The target is an N-acetyltransferase from Cutibacterium acnes: MGSGGRGSRTRIKKRCEDFSRSNAPTDRPKSPGGRALRHPKPWELEVQSYFRDRGCGRAKKRGTRRLLLARRSGVIVAAADTEVSISKDGDGSYVNFFICAVAINVSERGKGGRLARELVQVLKDCAVQKAREGGLPRAKVYGRIDANNEPSVHLVDDMGFELEQMESVHLQTWSTMLGV

The starting design is a 93-residue minibinder: MIEEYDYDDEEILVEFFVFLSYLSGGDMDEDEILANAKRLAKNFIRMQRLTDLIPPEKLEEFQSSISPLISDLSLSNEEFMERFLEKYDEVMA

The predicted pose of the binder on its target:
């Protein structure tokens, strides 16, 4: 009777090394001496960063935040954290749709990236819908990707994003401007 | 199926924090993960509600006082909440 949780735990445990964050430069500290982690419980650090950064937001900022969850058979297999604002450039105002973080369960890898592609397409569709609701002609979708995360870089490149800026030697900003 | 949620549904937050804990951790006790996720979800909502009560003119002072706590990697989430509440009480005094 006590083995029901083992199946779940085993499946999720295989997932831990695949945690991917598209925008968390302050949420992934490196050790001062070049070692990535000195925290006694590294997994707590990832959860702590998310908890603290997102939990201290104001009501106004909360209204701009959405959590997207992908489920398969009642189990969360992917999540995305997004933030929406309105920005302006020489061509006028547009929706600024920030993909703060994306995490995908390892059980979904090896399927040609189908879930990841579906999630990104939903995110693009959400951004366009926000622009439509706001009466704006454009939506910019963007996120930050570790340059060493080659699958994610290839995915967004394939989906029409362009490298906009190098934030550091290892962190890239990718974006796409979508018409409504 | 992909669905969009606000960050104010405690049950959704519990599921989300469980998901993150498994993605972040190694060999962990499932009951401990669930109990921790429930505590995180309650405190997450509590922090949001308390922050909403801070008068706008005091908000920058409060944010400045908690900013070092957010980045302090040595604090457990329980210790963080204790410090958060202390700073909240100070700014609201």

The site combines a target strand, Arg65 to Arg71, which pairs with the binder's first strand, a nonpolar patch around target Ala79 and Ala103, and a helical face bearing target Phe51, Arg52 and Cys56. All structures and binding effects are computed rather than measured, and may be mistaken. Edits always refer to the binder.

## Step 1

In Asp27→Lys + Leu73→Met + Phe84→Tyr, the original residues respectively graze target Lys13, lie against Pro29 and Leu45, and touch Cys56. When these edits are introduced, the predicted complex is about as tight as before. Lys27 finds no stable partner, Met73 keeps only target Pro29, and Tyr84 retains its contact, suggesting some latitude here. The starting sequence remains the working design.

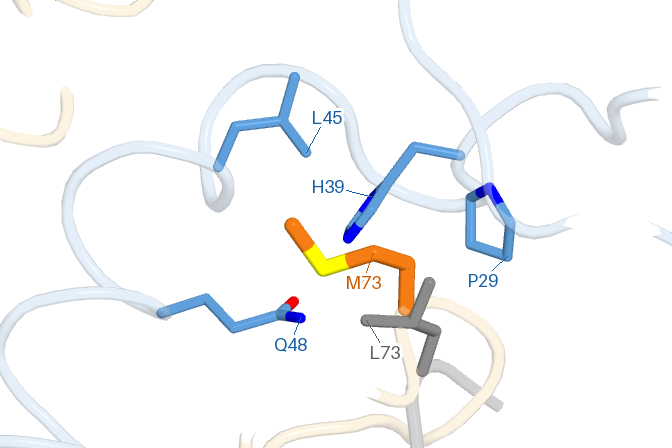
Leu73→Met is shown near target Pro29 and Leu45, with the old side chain gray, the new one orange and target residues blue. Only one of the repeated predictions is pictured each time, with dashes for its possible hydrogen bonds; the text follows the consensus of the predictions, so the two can differ.

## Step 2

Phe19→Val + Leu20→Ala + Leu75→Met alters a ring on the target's nonpolar patch, a leucine against target Val47 and Tyr50, and a residue whose backbone bonds to target Arg52. Given these edits, the binder will likely bind far worse. No reliable placement emerges, perhaps because two neighboring hydrophobic side chains shrink together, and the edits are dropped.

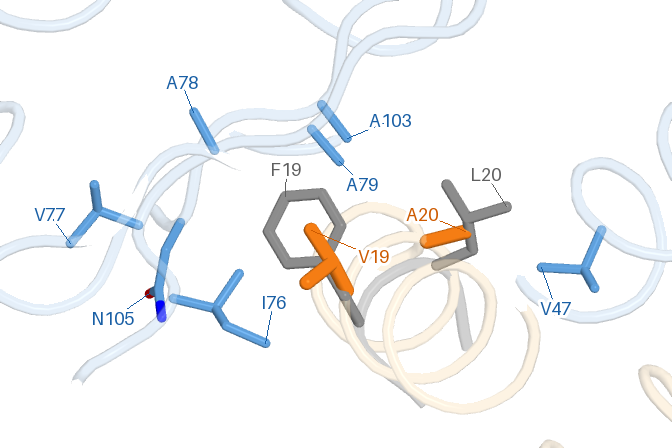
Phe19→Val + Leu20→Ala is shown with target Val47, Ile76, Ala79 and Ala103.

## Step 3

Tyr5→Phe + Gln48→Arg + Leu75→Thr changes residues contacting target Leu67 and Leu69, Arg62, and Arg52, respectively. The combination compromises predicted affinity and is set aside. Phe5 preserves the strand contacts and Thr75 adds a hydrogen bond, but Arg48 sits near target Arg62, where repulsion may outweigh its new bond to the backbone of target Arg54.

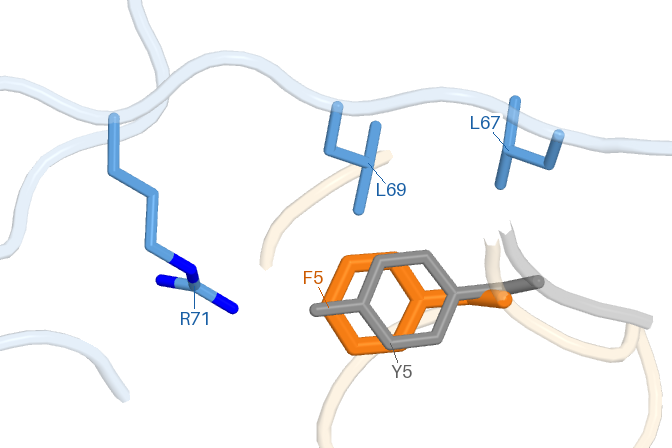
Tyr5→Phe is shown with target Leu67, Leu69 and Arg71.

## Step 4

In Tyr7→Phe + Gln63→His + Ser71→Glu, the tyrosine lies along target Arg65 to Leu67 and bonds to Asp81, the glutamine skims target Cys56 and Arg58, and the serine has no lasting partner. In predicted binding, the variant is improved, and it becomes the working design. Phe7 now rests against target Asp81, while Glu71 brushes target Lys30. His63 meets target Arg58 and hydrogen-bonds to the backbone of target Cys56, a plausible source of the gain, though no edit is isolated.

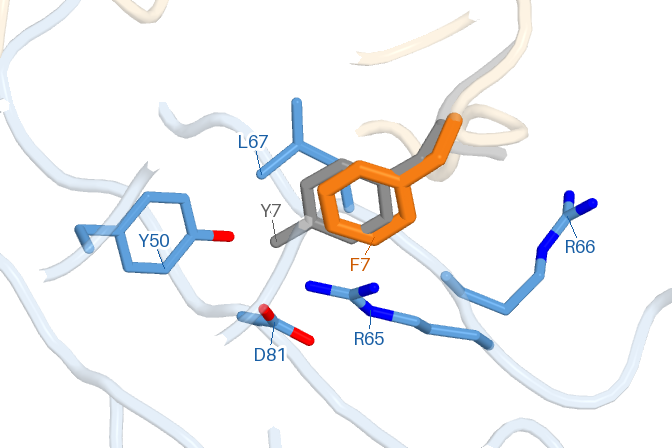
Tyr7→Phe is shown with target Arg65, Arg66, Leu67 and Asp81.

## Step 5

Glu4→Arg + Tyr5→Ile + Ser21→Leu replaces a glutamate salt-bridged to target Arg66 and Lys130, a ring on target Leu69, and a serine grazing target Trp43 and Val47. With these edits, the modelled complex is weaker, so they are discarded. Strand pairing survives and Leu21 meets target Val47, but Arg4 forfeits the salt bridges, probably a poor exchange beside basic target residues.

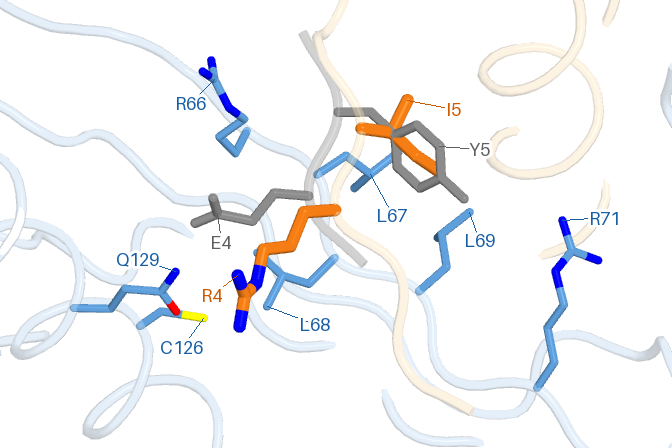
Glu4→Arg + Tyr5→Ile is shown with target Arg66, Leu68, Leu69 and Cys126.

## Step 6

Leu40→Lys + Glu71→Tyr + Leu75→His involves residues that respectively touch target Phe51, brush Lys30 and bond to Arg52. So edited, the binder will likely bind much as before, and the working design stands. Tyr71 reaches target Pro29 and Ser49 without evident benefit. Lys40 and His75 preserve the earlier contacts, presumably because lysine has a long nonpolar stem and position 75 bonds through its backbone.

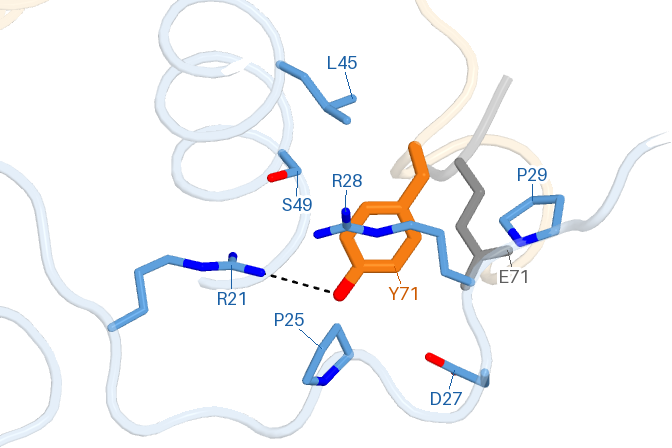
Glu71→Tyr is shown near target Pro29 and Ser49, with the old binder superposed on the new pose.

## Step 7

Glu4→Leu + Phe19→Ala + Ser24→Trp changes the salt-bridging glutamate, the ring on the nonpolar patch, and a serine against target Trp43. These edits severely compromise predicted affinity and are not kept. Trp24 reaches target Glu46, Val47 and Tyr50, but Leu4 cannot form salt bridges and Ala19 scarcely reaches the patch. Bulk added elsewhere apparently cannot replace those interactions.

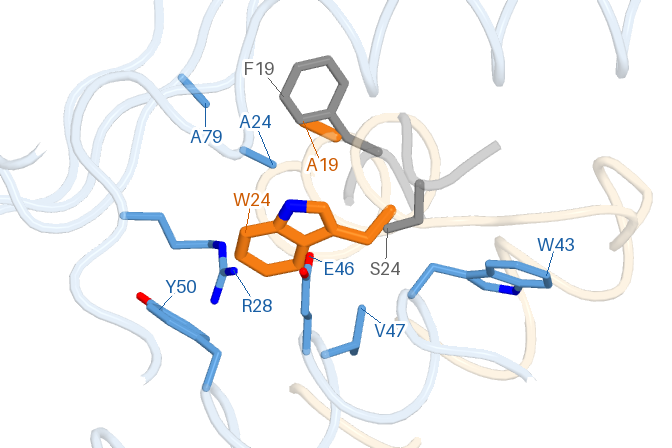
Ser24→Trp + Phe19→Ala is shown with target Trp43, Glu46, Val47, Tyr50 and Ala79.

## Step 8

Asp6→Asn + Phe19→Ile + Leu75→Ala alters a salt-bridge partner of target Arg66, the same ring, and a backbone partner of target Arg52. In computed binding, the variant is greatly impaired and is dropped. Ala75 keeps its bond, but Asn6 offers only a hydrogen bond, and binder Glu4 also loses its bridge to target Arg66. Ile19 covers just target Ile76 and Ala103, so both charge pairing and packing probably suffer.

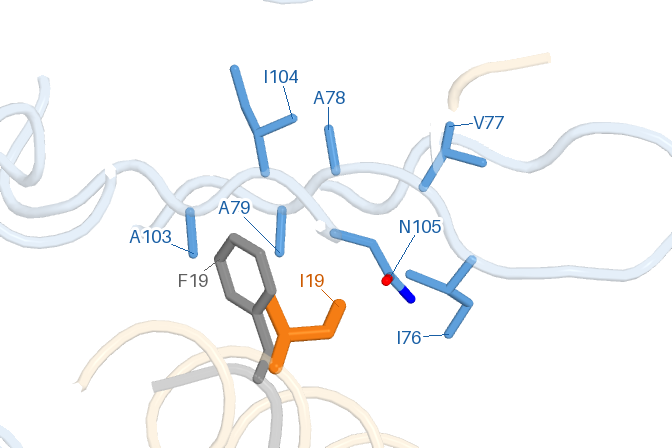
Phe19→Ile is shown with target Ile76, Ala79 and Ala103.

## Step 9

Glu4→Leu + Phe7→Val + Phe44→Arg replaces the partner of target Arg66 and Lys130, a ring along target Arg65 to Leu67, and another over target Tyr50, Phe51, Arg54 and Gly55. When they are introduced, the predicted complex is far weaker, and the working design is retained. The binder shifts, its Glu3 pairing with target Arg71 instead of Leu69. This slipped strand register may account for the loss, along with Arg44 bringing positive charge beside target Arg54.

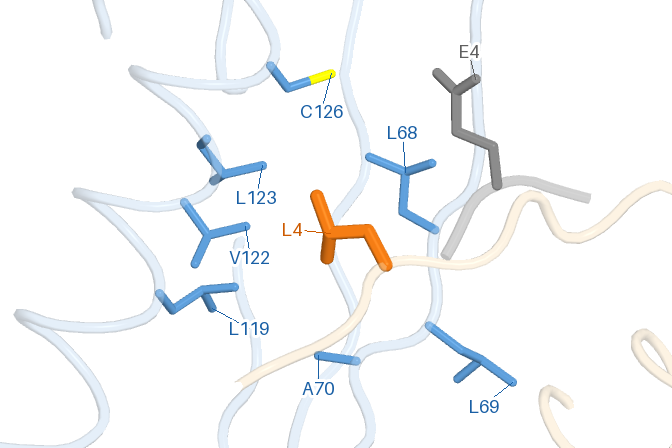
Glu4→Leu is shown near target Leu68, Ala70 and Val122, with the old binder superposed on the new pose.

## Step 10

In Phe19→Ile + Glu30→Ala + Asp52→Phe, the ring spans the nonpolar patch, the glutamate has no stable partner, and the aspartate pairs with target Arg62. Given these edits, the binder is expected to bind far worse, so none is kept. Ile19 touches only target Ile76, Ala30 remains unengaged, and Phe52 trades the salt bridge for contact with target Lys60. Poor coverage of the patch is again a likely contributor.

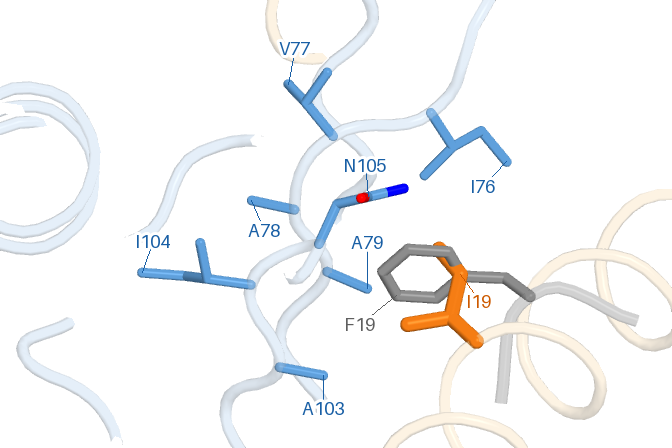
Phe19→Ile is shown with target Ile76 to Ala79 and Ala103 to Asn105.

## Step 11

Tyr5→Val + Glu71→Asp + Asn77→Asp changes the ring on target Leu69, a glutamate near target Lys30, and an asparagine that touches target Gln48 and Phe51 and bonds to Arg52. The combination sharply reduces predicted affinity and is rejected. Val5 maintains strand pairing, but the binder shifts and neither aspartate holds a contact. Losing the ring or the asparagine's amide could underlie the decline.

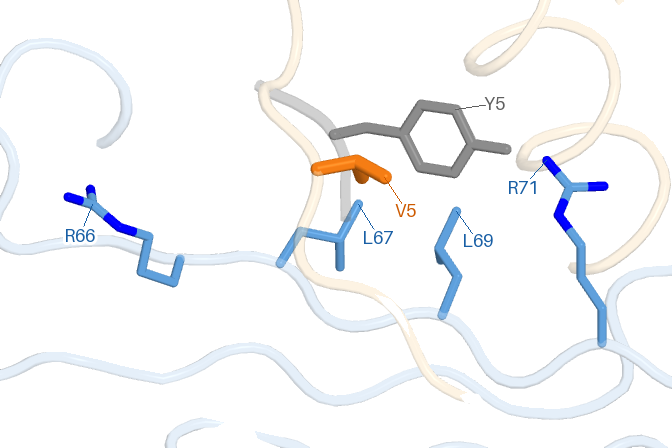
Tyr5→Val is shown with target Leu67 and Leu69.

## Step 12

Phe19→Met + Gly25→Glu + Leu75→Asn alters the ring on the patch, a glycine skimming target Trp43, and a backbone partner of target Arg52. In predicted binding, the variant is severely impaired and goes no further. It cannot be placed with confidence, so contacts offer no explanation. Methionine may substitute poorly for a flat ring, or the loop may need glycine's flexibility.

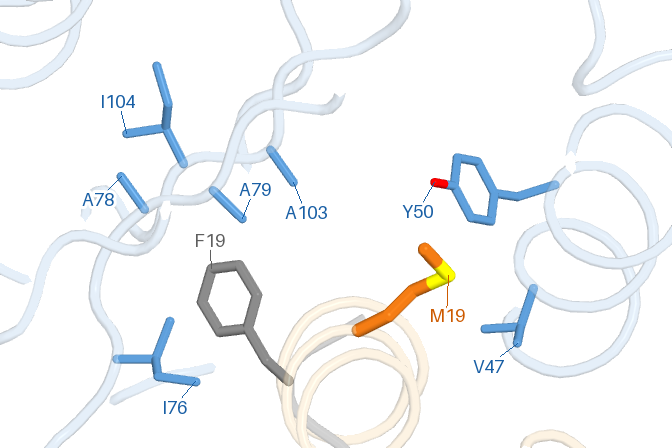
Phe19→Met is shown near target Ile76, Ala79 and Ala103, with the variant superposed on the earlier pose.

## Step 13

Glu4→Ile + Phe19→Val + Phe84→Trp replaces the salt-bridging glutamate and the rings on the patch and on target Cys56. With these edits, the complex is predicted to be far weaker, and they are discarded. Its geometry is uncertain, but the result fits the earlier losses accompanying replacement of binder Glu4 or Phe19.

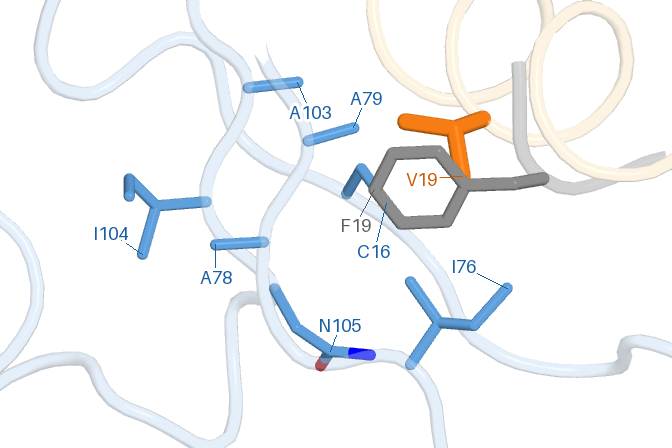
Phe19→Val is shown with target Ile76, Ala79 and Ala103.

## Step 14

Glu3→Arg + Glu32→Ile + Ile66→Val involves a backbone partner of target Leu69, a salt-bridge partner of target Lys41, and a side chain on target Cys56. Given these edits, the binder will likely bind about equally well, leaving the working design in place. Arg3 preserves the backbone pairing, Ile32 disengages and Val66 makes only slight contact. The lost interactions may be minor, or offset by a new bond from binder Tyr5 to target Arg71.

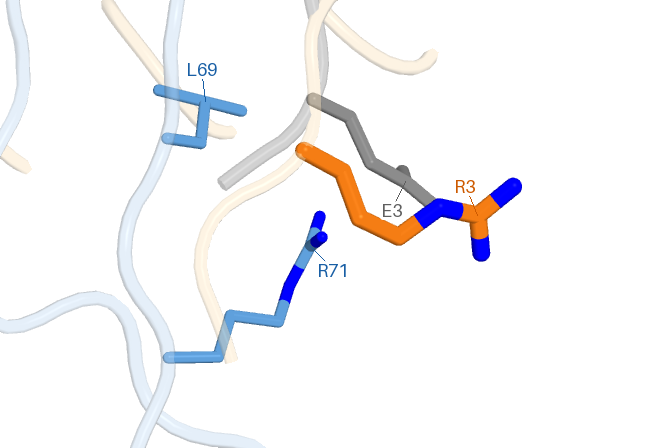
Glu3→Arg is shown with target Leu69 and Arg71.

## Step 15

In Phe44→Met + Thr51→Ile + Ile66→Val, the ring covers target Tyr50, Phe51, Arg54 and Gly55, the threonine grazes target Cys56 and Gly57, and the isoleucine touches target Cys56. The combination boosts predicted affinity and is carried into the working design. Met44 gives up only target Tyr50, Val66 holds its contact, and Ile51 settles against target Arg58 and Ala59. Binder Phe7 and Gln48 also gain hydrogen bonds to target Arg65. A flexible methionine and a more hydrophobic position 51 may together seat this helix better.

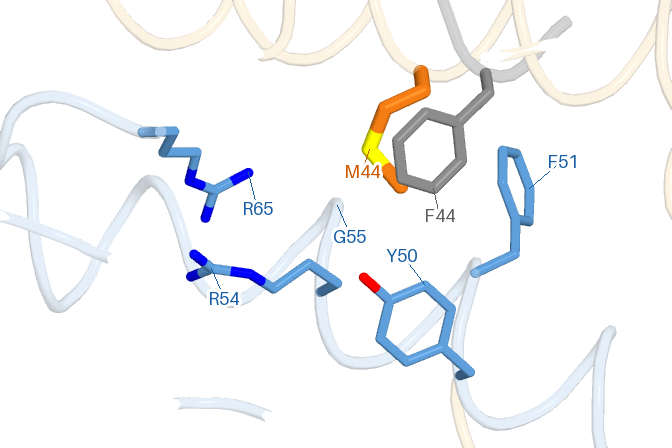
Phe44→Met is shown with target Tyr50, Phe51, Arg54 and Gly55.

## Step 16

Phe16→Leu + Leu40→Met + Phe80→Met changes a ring among target Tyr50, Leu67 and Ala79, a leucine on target Phe51, and a ring across target Phe51, Arg52 and Cys56. In modelled binding, the variant is greatly impaired and is set aside. Met40 adds target Val47, but Leu16 loses target Ala79 and Met80 loses target Cys56, suggesting that the rings span gaps their replacements cannot.

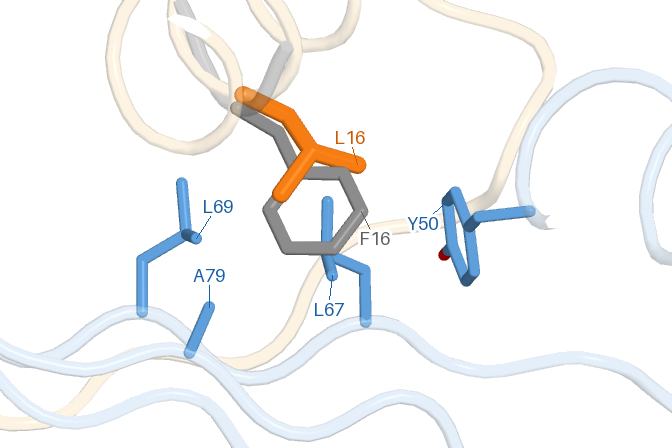
Phe16→Leu is shown with target Tyr50, Leu67 and Ala79.

## Step 17

Leu23→Gln + Ser24→Asn + Met44→Phe replaces a leucine on target Ala103 and Ile104, a serine touching target Trp43 and bonded to Glu46, and the methionine over target Phe51. When these are introduced, the predicted complex is weaker, and the working design stays. Gln23 and Asn24 bond to the target backbone at Val106 and Trp43, and Phe44 regains target Tyr50. These gains apparently fail to repay the lost leucine packing and the lost bond between binder Phe7 and target Arg65.

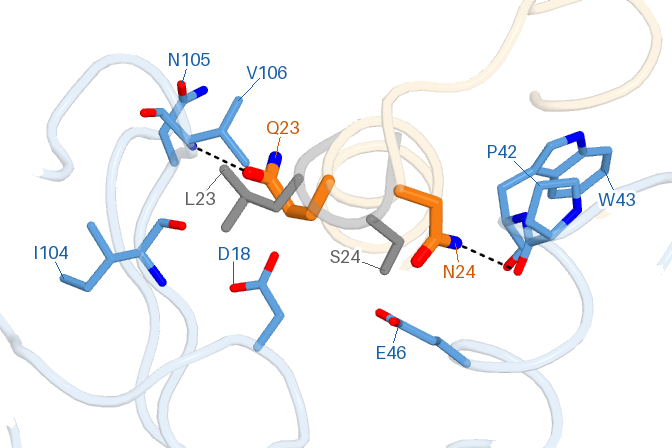
Leu23→Gln + Ser24→Asn is shown with target Trp43, Glu46, Ile104 and Val106.

## Step 18

Glu32→Phe + Met44→Val + Leu59→Glu alters the partner of target Lys41, the methionine over target Phe51, Arg54 and Gly55, and a leucine against target Ala59 and Arg62. The combination severely compromises predicted affinity and is dropped. The binder shifts, with Phe32 meeting target Trp43, Val44 retaining only target Phe51, and Glu59 hardly engaging. Valine's short reach and the loss of leucine packing are both plausible causes.

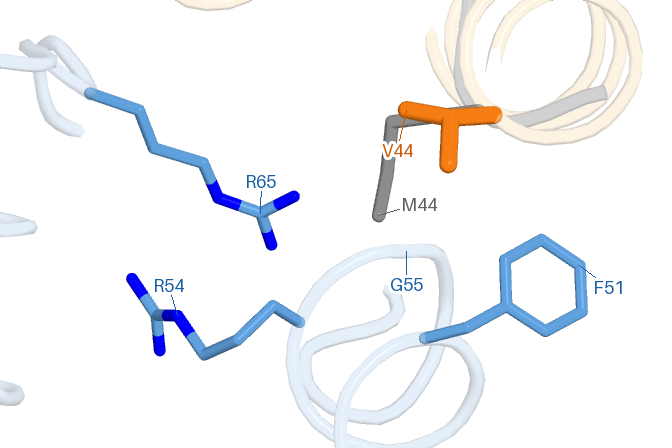
Met44→Val is shown with target Phe51, Arg54 and Gly55.

## The design and its interface

The best design carries Tyr7→Phe + Gln63→His + Ser71→Glu from step 4 and Phe44→Met + Thr51→Ile + Ile66→Val from step 15: MIEEYDFDDEEILVEFFVFLSYLSGGDMDEDEILANAKRLAKNMIRMQRLIDLIPPEKLEEFHSSVSPLIEDLSLSNEEFMERFLEKYDEVMA

It is predicted to bind far better than the starting design, through a confidently modelled interface.

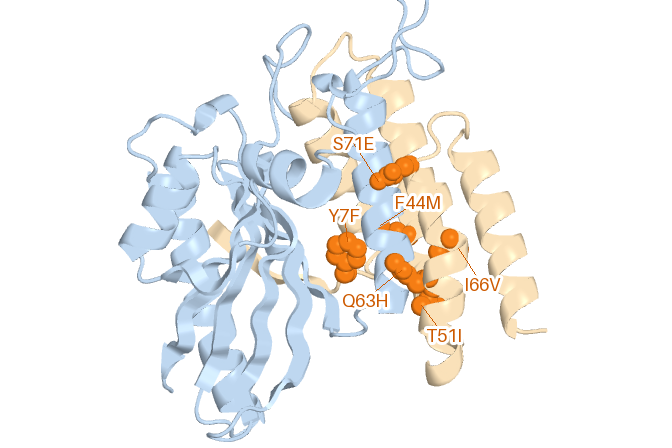
The final complex is shown with the target pale blue, the binder pale orange, and side chains that differ from the start as orange spheres.

The predictions favor a binder strand paired in register with target Arg65 to Arg71, carrying Tyr5 over target Leu69 and acidic residues at positions 4 and 6 near target Arg66. They also favor phenylalanine at binder position 19, spread across the nonpolar patch, since every variant with alanine, valine, isoleucine or methionine there fares far worse. Rings at binder positions 16 and 80 and leucines at 23 and 59 appear to extend this packing.

Along the target's helical face, the favored binder combines a long, flexible Met44, a hydrophobic Ile51 and His63, while its Asn77 and loop backbone hold target Arg52. Binder positions 3, 27 and 73 seem more permissive. The changes to avoid are those that shorten the main hydrophobic contacts, remove the strand's salt bridges, or place positive charge beside target Arg54, Arg62 or Arg66. Because edits always occur in groups, each single-position preference remains an inference.